An arginine juts from a helix of the target, a UspA domain-containing protein from Methanobacterium, offering a positive charge beside a hydrophobic patch and the edge of a beta sheet. Our starting minibinder, 76 residues long, lays its second helix against that helix and pairs a strand with the sheet.

The target sequence: MYEKILLPTDGSENAKRAAEQAFQIGSRSGAEILVLYVVETPRFSGIRSVNKAELKKELEQDVQRVFDEYSHMLTGIIDGGKCRKDVKLDLKFKEGSPADKILKTIDEENIDLVVMGTAGRHGVNRFLLGSVAENTMRSAPCPVLVIR

The starting binder: DKEFEKIKEFLRKILGKDASDEEIDELADYFLEIFFSVKDFKNVYLVFKPRGKDEKISKLAKKVAKKINEIFRESR

Computed backbone of the complex, before any changes:
Amino acid sequence: MYEKILLPTDGSENAKRAAEQAFQIGSRSGAEILVLYVVETPRFSGIRSVNKAELKKELEQDVQRVFDEYSHMLTGIIDGGKCRKDVKLDLKFKEGSPADKILKTIDEENIDLVVMGTAGRHGVNRFLLGSVAENTMRSAPCPVLVIR
Amino acid sequence: DKEFEKIKEFLRKILGKDASDEEIDELADYFLEIFFSVKDFKNVYLVFKPRGKDEKISKLAKKVAKKINEIFRESR
Repeated sequence: MYEKILLPTDGSENAKRAAEQAFQIGSRSGAEILVLYVVETPRFSGIRSVNKAELKKELEQDVQRVFDEYSHMLTGIIDGGKCRKDVKLDLKFKEGSPADKILKTIDEENIDLVVMGTAGRHGVNRFLLGSVAENTMRSAPCPVLVIR
Repeated sequence: DKEFEKIKEFLRKILGKDASDEEIDELADYFLEIFFSVKDFKNVYLVFKPRGKDEKISKLAKKVAKKINEIFRESR
């Protein structure tokens, strides 16, 4: 029985399909689901501090929109599904390398299942493994379910 | 209990004599939530690395995960 599920996301449609699957698993087992939104921080030459604040605000709005969408999706699965367990849904936002942050979060949060998509925002074919998914599958100390 | 017995029958089909009854029971517990929660296995890819130190259980789980991936890629 899984107790804590990690759902890495970048807000893409592939990540949304992974979210649906994570919620089905979590709603059946009563697991906590941790949504992890990781964005790579662009390298800066130290210019445009005002632009950095605007970029961060837009990222935070995108993260909140995704979390609201996932919360709505989870409610629909619980209300209409076979499972009647309350599922705890949490969000963490992190900046850095997605693969590194995923692996670090697995250890820090005692994750026992990762559910993630095959490709991120840059992938166009859901049957191809992206580098984040491939690195996670190779290195994670727990099961990984990759949704195409 | 019906769900658990169905998973054990499936695992028995895959593993046959490679796994004892006790090993089948342990594996069924690992796969229960995935097996009955996933609606469309043809759209998933599973890599199973259970937490723990039992190398035989880990090897059997990897074999099951590979077979699940094969079966559902070929099914329509």

All structures here are computed, so every effect on binding is a prediction, not a measurement. Each mutant edits the binder and is compared with the parent, the best design so far.

Is glutamate 33 to aspartate a favourable change for binding? Yes, it is predicted to be favourable, and this mutant becomes the parent. Both acids, on the binder's second helix, form a salt bridge with that arginine, the target's Arg28. The shorter aspartate gives up contact with target Tyr2 but adds a hydrogen bond to target Ser29, which may explain the gain.

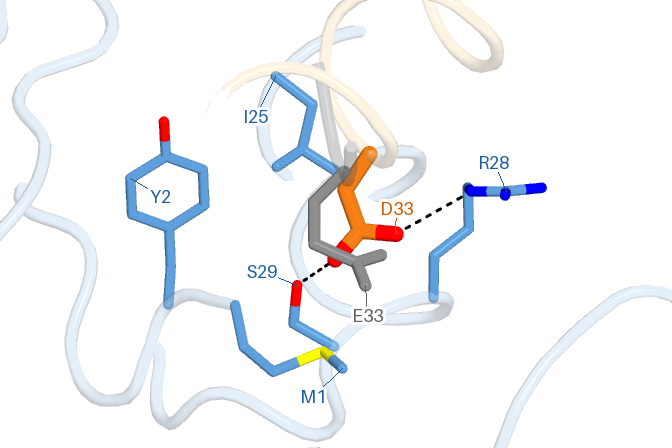
Glutamate 33 to aspartate, with the old side chain gray, the new one orange, and target residues including Tyr2, Arg28 and Ser29 blue. In every panel, a dashed line is a polar contact in that particular model; only those that persist from model to model count as bonds in the text.

Does the tyrosine 45 to histidine mutant gain or lose affinity? Neither: predicted affinity is conserved, and the parent stays. Either ring on the binder's strand rests against target Met137, and the backbone still pairs with target Val146, so the smaller ring seems to do the same job.

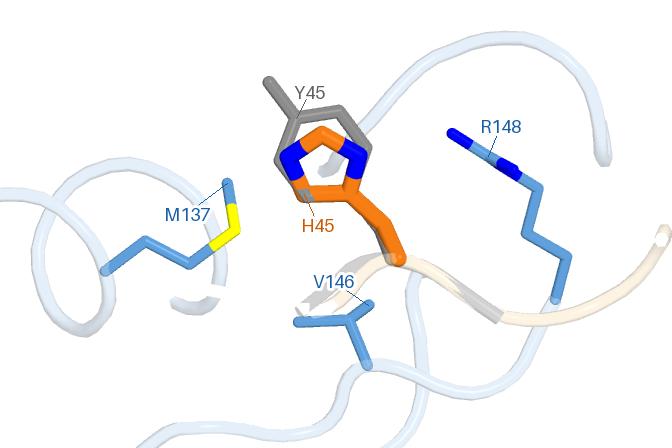
Tyrosine 45 to histidine, beside target Met137, Val146 and Arg148.

Do tyrosine 30 to leucine and lysine 49 to arginine together improve binding? Yes, the prediction is an improvement, and both are kept. Binder position 30 still hydrogen-bonds through its backbone to target Tyr2, and loop position 49 still bonds to the backbone of target Met137 and Arg138. These unchanged contacts don't explain the gain.

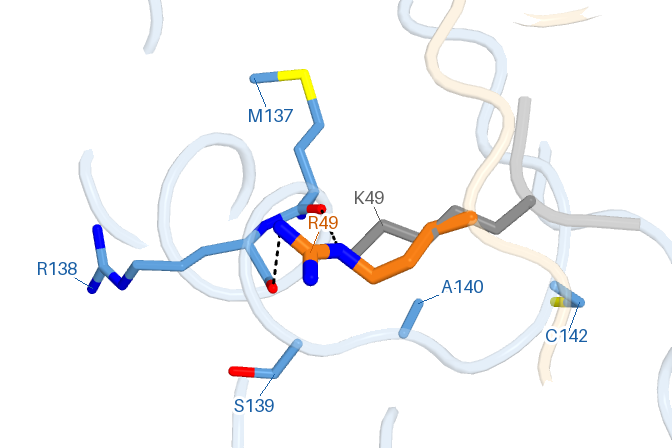
Lysine 49 to arginine, near target Met137, Arg138 and Ala140.

Consider phenylalanine 31 to leucine. Does it raise, lower or preserve binding? It raises predicted binding and joins the parent. Neither side chain makes lasting contact with the target, but the binder's Ile34, a helical turn away, now reaches target Leu113. The smaller residue may let the helix settle differently.

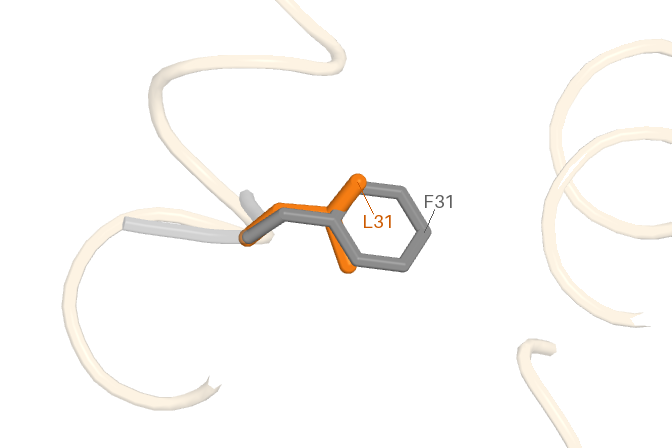
Phenylalanine 31 to leucine, with no target residue close enough to draw.

Is it favourable to combine leucine 32 to tryptophan with aspartate 33 to glutamate? No, the pair is predicted to be strongly unfavourable. Binder Trp32 only grazes target Arg28, as leucine does. Binder Glu33 leaves target Arg28 and Ser29 for Met1 and Tyr2, and binder Glu3 also loses its salt bridge to Arg28. Glutamate 33 makes its bridge in the starting design, so the bulky tryptophan may share the blame.

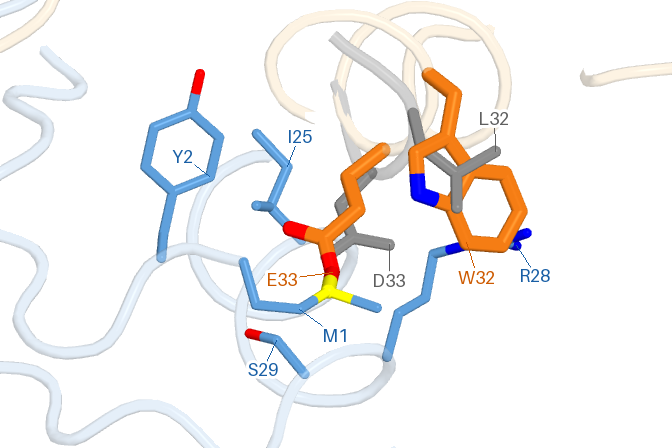
Leucine 32 to tryptophan and aspartate 33 to glutamate, with target Met1, Tyr2, Arg28 and Ser29.

Is affinity gained or lost with leucine 30 to isoleucine, valine 47 to isoleucine, arginine 49 to tyrosine and phenylalanine 72 to aspartate? The mutant loses a great deal of predicted affinity. The isoleucines keep the old contacts, but binder Tyr49 lacks the hydrogen bonds that this parent's arginine makes to the backbone of target Met137 and Ala140. Binder Asp72 trades packing and a hydrogen bond with target Arg148 for a salt bridge. The lost loop bonds are a plausible cause, though no edit is isolated.

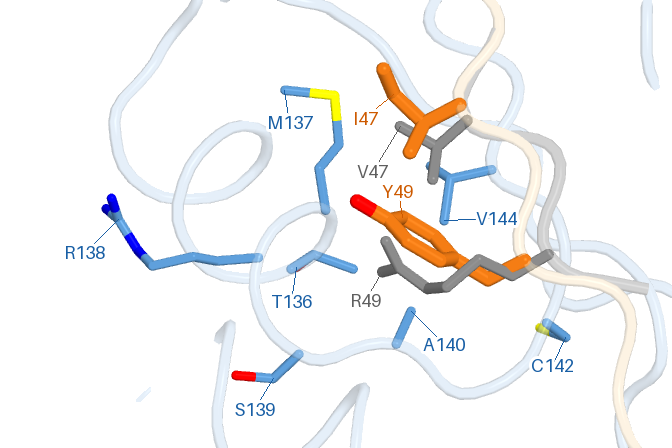
Valine 47 to isoleucine and arginine 49 to tyrosine, with target Met137, Ala140 and Val144.

Does glutamate 3 to arginine, with proline 50 to alanine, represent an improvement? No, it is a large predicted regression, and the binder can no longer be placed reliably on the target. The parent's Glu3 pairs with target Arg28, so a positive charge here could repel it. The binder's Pro50 only brushes target Pro143, but removing it might loosen the loop.

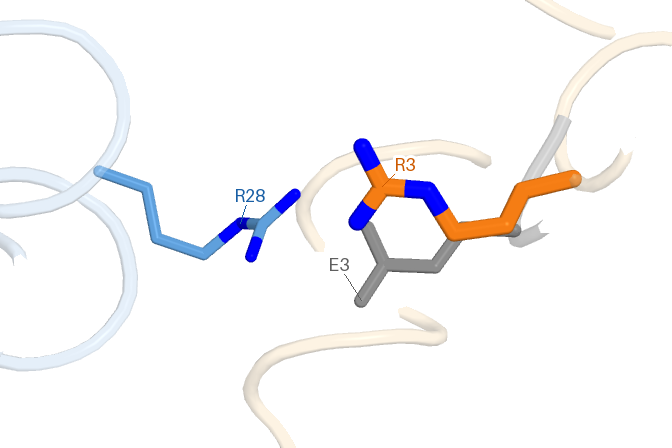
Glutamate 3 to arginine, with target Arg28.

Take leucine 32 to tyrosine, asparagine 43 to tyrosine, phenylalanine 48 to tyrosine and arginine 76 to glutamine. Do they raise, lower or preserve binding? They lower predicted binding sharply. Binder Tyr32 gains a hydrogen bond to target Arg28, Tyr43 leans on target Arg148, and Tyr48 stays against target Pro143, while Gln76 hardly engages. Meanwhile, binder Glu3 loses its bridge to target Arg28 and binder Asp33 its bond to target Ser29. The new contacts may displace more useful ones.

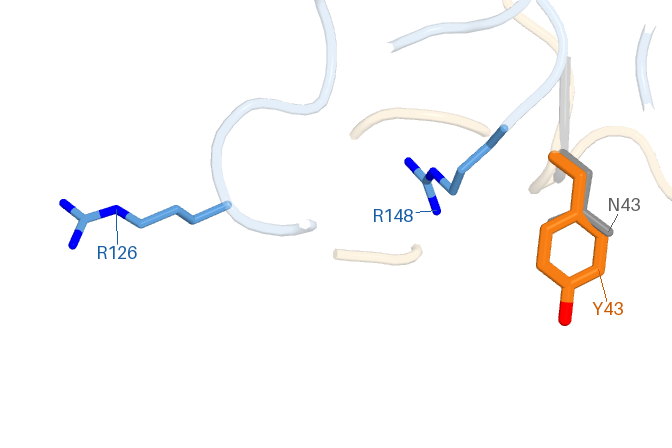
Asparagine 43 to tyrosine, beside target Arg126 and Arg148.

Is valine 44 to threonine a favourable change? It is neutral in the prediction, so the parent keeps valine. Threonine has nearly the same branched shape, and from the binder's strand it touches the same target residues, Leu145 and Ile147.

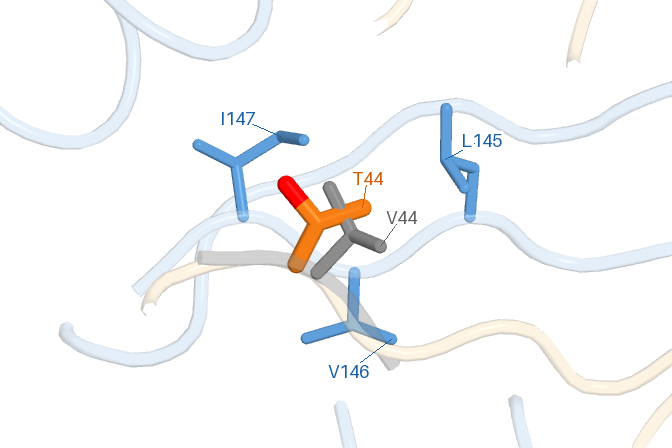
Valine 44 to threonine, with target Leu145, Val146 and Ile147.

Does the isoleucine 34 to leucine mutant gain or lose affinity? It loses predicted affinity. Binder Ile34 nestles among target Tyr2, Leu113 and Leu145; leucine lets go of Leu145 and adds a backbone hydrogen bond to target Gln21. The binder also loses hydrogen bonds to target Met1 and Tyr2, along with its Glu3 salt bridge, suggesting that the different branching shifts the helix.

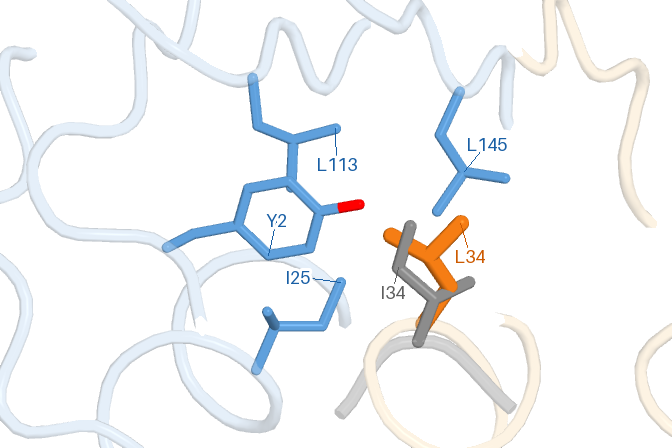
Isoleucine 34 to leucine, among target Tyr2, Ile25, Leu113 and Leu145.

Are leucine 46 to isoleucine and arginine 51 to alanine an improvement? No, they bring a large computed regression. Binder position 46 touches target Leu145 either way. Binder Ala51 gains a backbone bond with target Pro141 but loses arginine's salt bridge to target Asp107 and hydrogen bond to the backbone of target Ile111. Losing that long polar reach is the likelier cause, though the edits aren't separated.

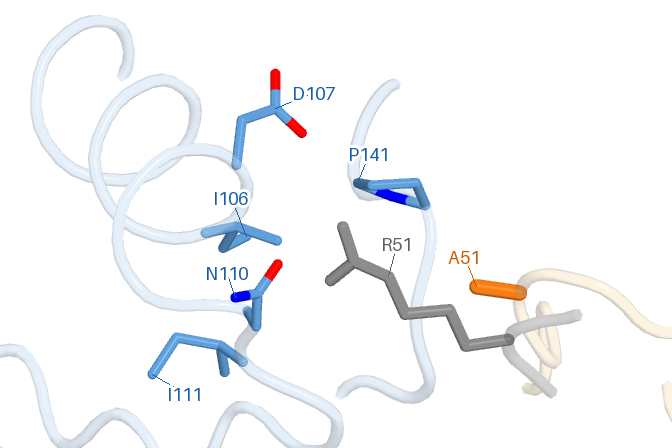
Arginine 51 to alanine, near target Asp107, Ile111 and Pro141.

Consider aspartate 29 to arginine, arginine 51 to lysine, phenylalanine 72 to tryptophan and arginine 76 to glutamine. Is binding raised, lowered or preserved? Predicted binding is raised, and all four edits carry forward, with none earning the credit alone. Binder Lys51 gives up the bridge to target Asp107 but keeps the bond to Ile111 and touches Cys142. On the binder's third helix, Trp72 meets target Leu145, whereas phenylalanine meets Arg148. Binder Arg29 retains the backbone bond with target Met1, and binder Gln76 makes no consistent contact.

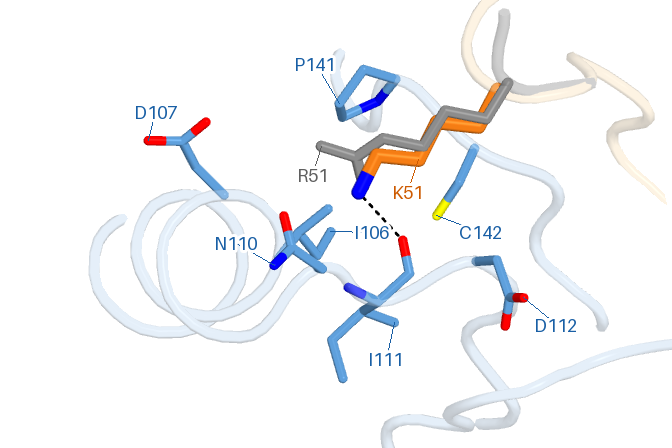
Arginine 51 to lysine, near target Asp107, Ile111 and Cys142.

Is serine 37 to alanine favourable for binding? No, it is predicted to be strongly unfavourable. Alanine still sits against target Gln24 and Ile25, but the backbone hydrogen bond to target Gln21 disappears. Binder Glu3 also parts from target Arg28, and binder Asp33 from target Ser29. Such scattered losses suggest that the helices sit differently in this mutant.

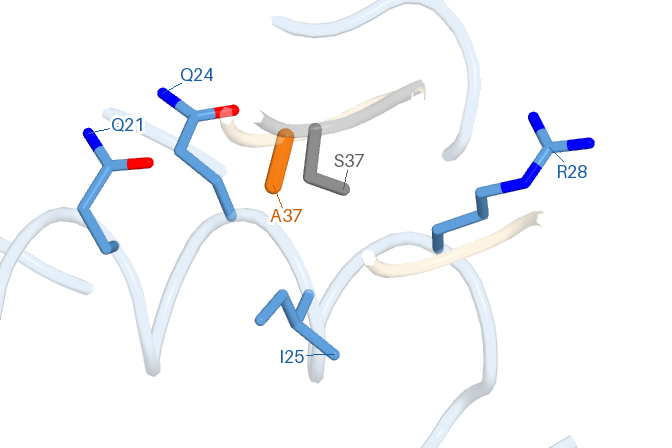
Serine 37 to alanine, with target Gln21, Gln24, Ile25 and Arg28.

Is affinity gained or lost when serine 37 to alanine comes with lysine 39 to glutamate, valine 44 to threonine and serine 58 to leucine? Predicted affinity is gained, making this the new parent. Here binder Ala37 keeps the bond to target Gln21, while binder Val38 and Thr44 both pick up target Leu145. Binder Glu39 only skims target Gln21, and binder Leu58 has no stable target contact. The companion edits appear to change how alanine is accommodated, but which one matters is unresolved.

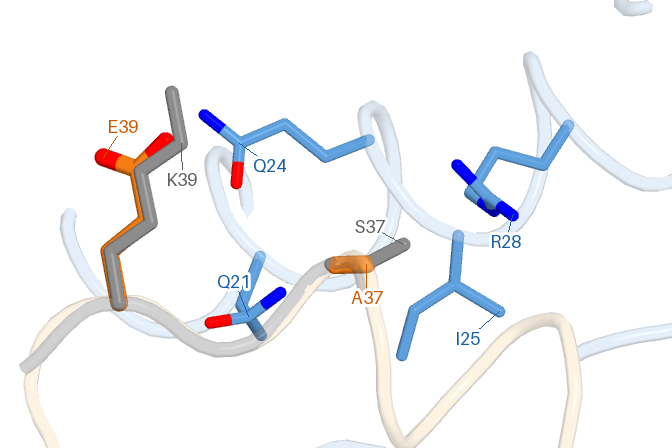
Serine 37 to alanine and lysine 39 to glutamate, with target Gln21, Gln24 and Ile25.

Does isoleucine 34 to arginine, with tyrosine 45 to phenylalanine, improve binding? No, the prediction is a large regression, with no trustworthy arrangement of the complex. The parent's Ile34 fills a hydrophobic patch formed by target Tyr2, Leu113 and Leu145, where burying a charge should be costly. That seems a likelier culprit than removing a hydroxyl from the ring beside target Met137.

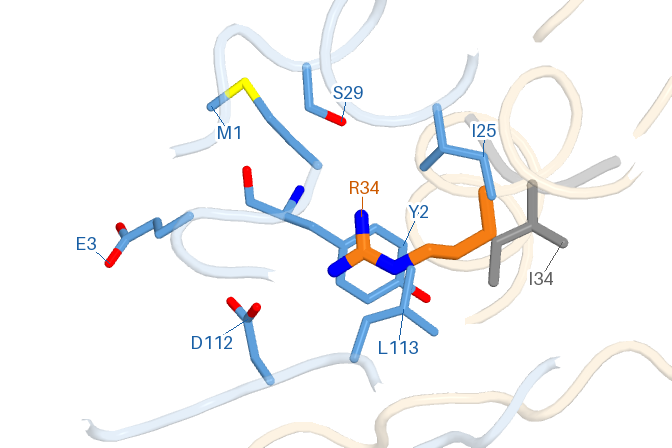
Isoleucine 34 to arginine, overlaid on the parent's pose, with target Tyr2, Ile25 and Leu113.

Now take alanine 37 to serine. Does it raise, lower or preserve binding? It preserves predicted binding, and alanine stays. Serine keeps the backbone bond to target Gln21, though it no longer packs against target Gln24 and Ile25. Alanine itself is therefore unlikely to account for this parent's advantage.

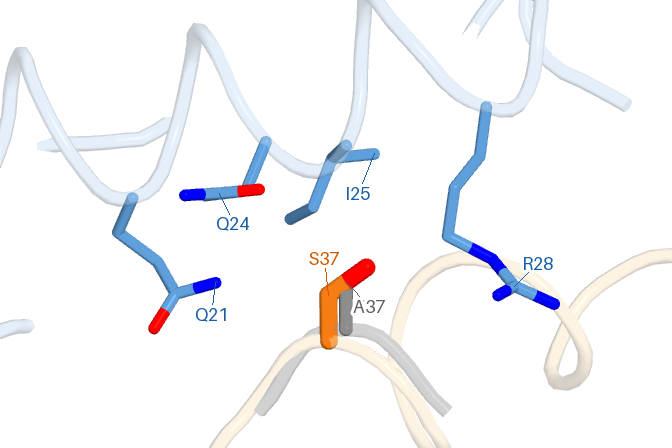
Alanine 37 to serine, beside target Gln21, Gln24 and Ile25.

Are valine 38 to threonine, tyrosine 45 to arginine, valine 47 to leucine and arginine 49 to glycine favourable together? No, they are computed to be strongly unfavourable. The strand's backbone pairing survives, and binder Arg45 finds target Glu134, but it also lies near the like charge of target Arg138. Binder positions 45 and 47 stop covering target Met137, Thr38 leaves target Leu145, and Gly49 loses arginine's hydrogen bonds. Backbone pairing alone appears insufficient.

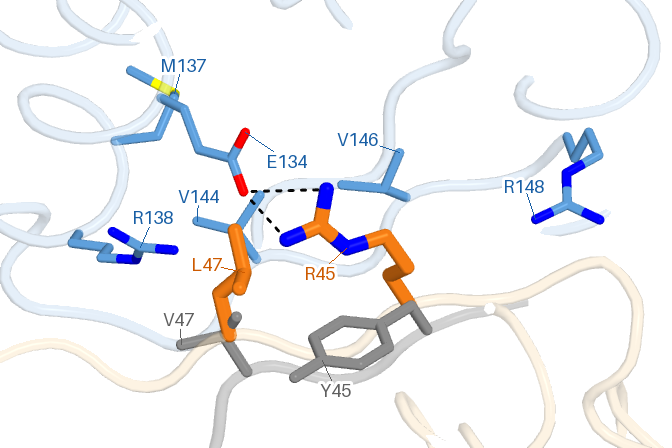
Tyrosine 45 to arginine and valine 47 to leucine, with target Glu134, Met137 and Arg138.

Does the alanine 37 to leucine mutant gain or lose affinity? It loses predicted affinity. Leucine keeps contact with target Ile25 but leaves Gln21 and Gln24 for Met1 and Tyr2, and its backbone now bonds to target Arg28. Binder Glu3 loses its salt bridge as well. The larger side chain seems to push the helix out of register.

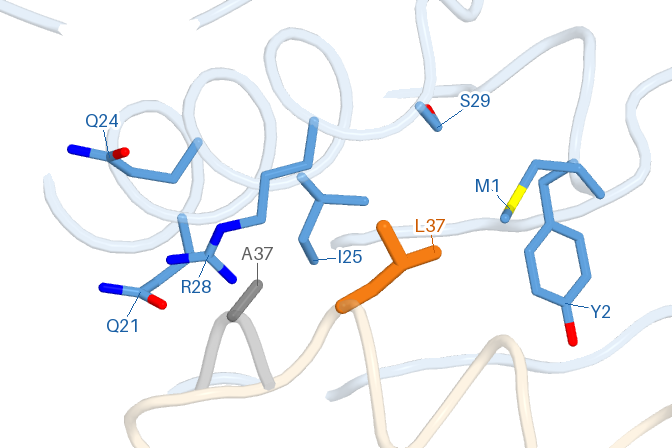
Alanine 37 to leucine, with target Met1, Tyr2, Gln21, Ile25 and Arg28.

The best design overall is the parent that brings together Ala37, Glu39, Thr44 and Leu58, on top of Arg29, Leu30, Leu31, Asp33, Arg49, Lys51, Trp72 and Gln76. It is predicted to bind far better than the start, with a confidently modelled interface.

Its sequence: DKEFEKIKEFLRKILGKDASDEEIDELARLLLDIFFAVEDFKNTYLVFRPKGKDEKILKLAKKVAKKINEIWRESQ

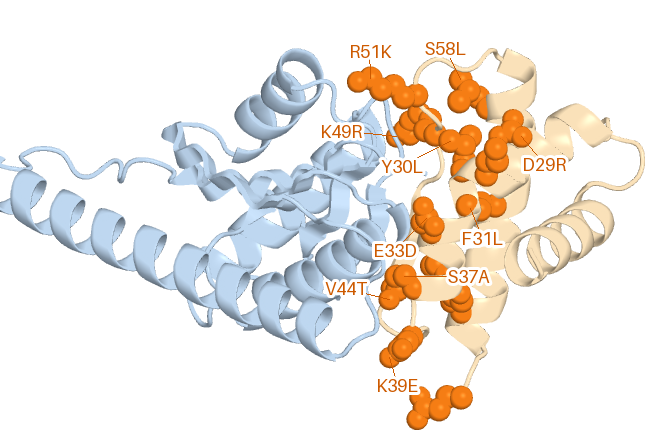
The final complex, with the target pale blue, the binder pale orange, and side chains that differ from the start as orange spheres.

What does this target want? Along its helix, the predictions favour acids at binder positions 3 and 33 to pair with target Arg28, with aspartate at 33 also bonding to target Ser29. They favour isoleucine at binder position 34 for the hydrophobic patch, and a small residue at 37, where serine works in both backgrounds tried and alanine depends on the accompanying edits.

Along the sheet, they favour backbone pairing supported by side-chain packing: valine or threonine at binder position 44, and a ring at 45 with valine at 47 over target Met137. The best design also sets Val38, Leu46 and Trp72 against target Leu145, and Phe48 against target Pro143. In the binder's loop, long hydrogen-bond donors, arginine or lysine, reach the target's backbone from positions 49 and 51.

The predictions argue against leucine at binder positions 34 or 37. Less certainly, because these edits come in combinations, they also discourage positive charge at 3, 34 or 45, large rings at 32, and giving up the long donors at 49 and 51.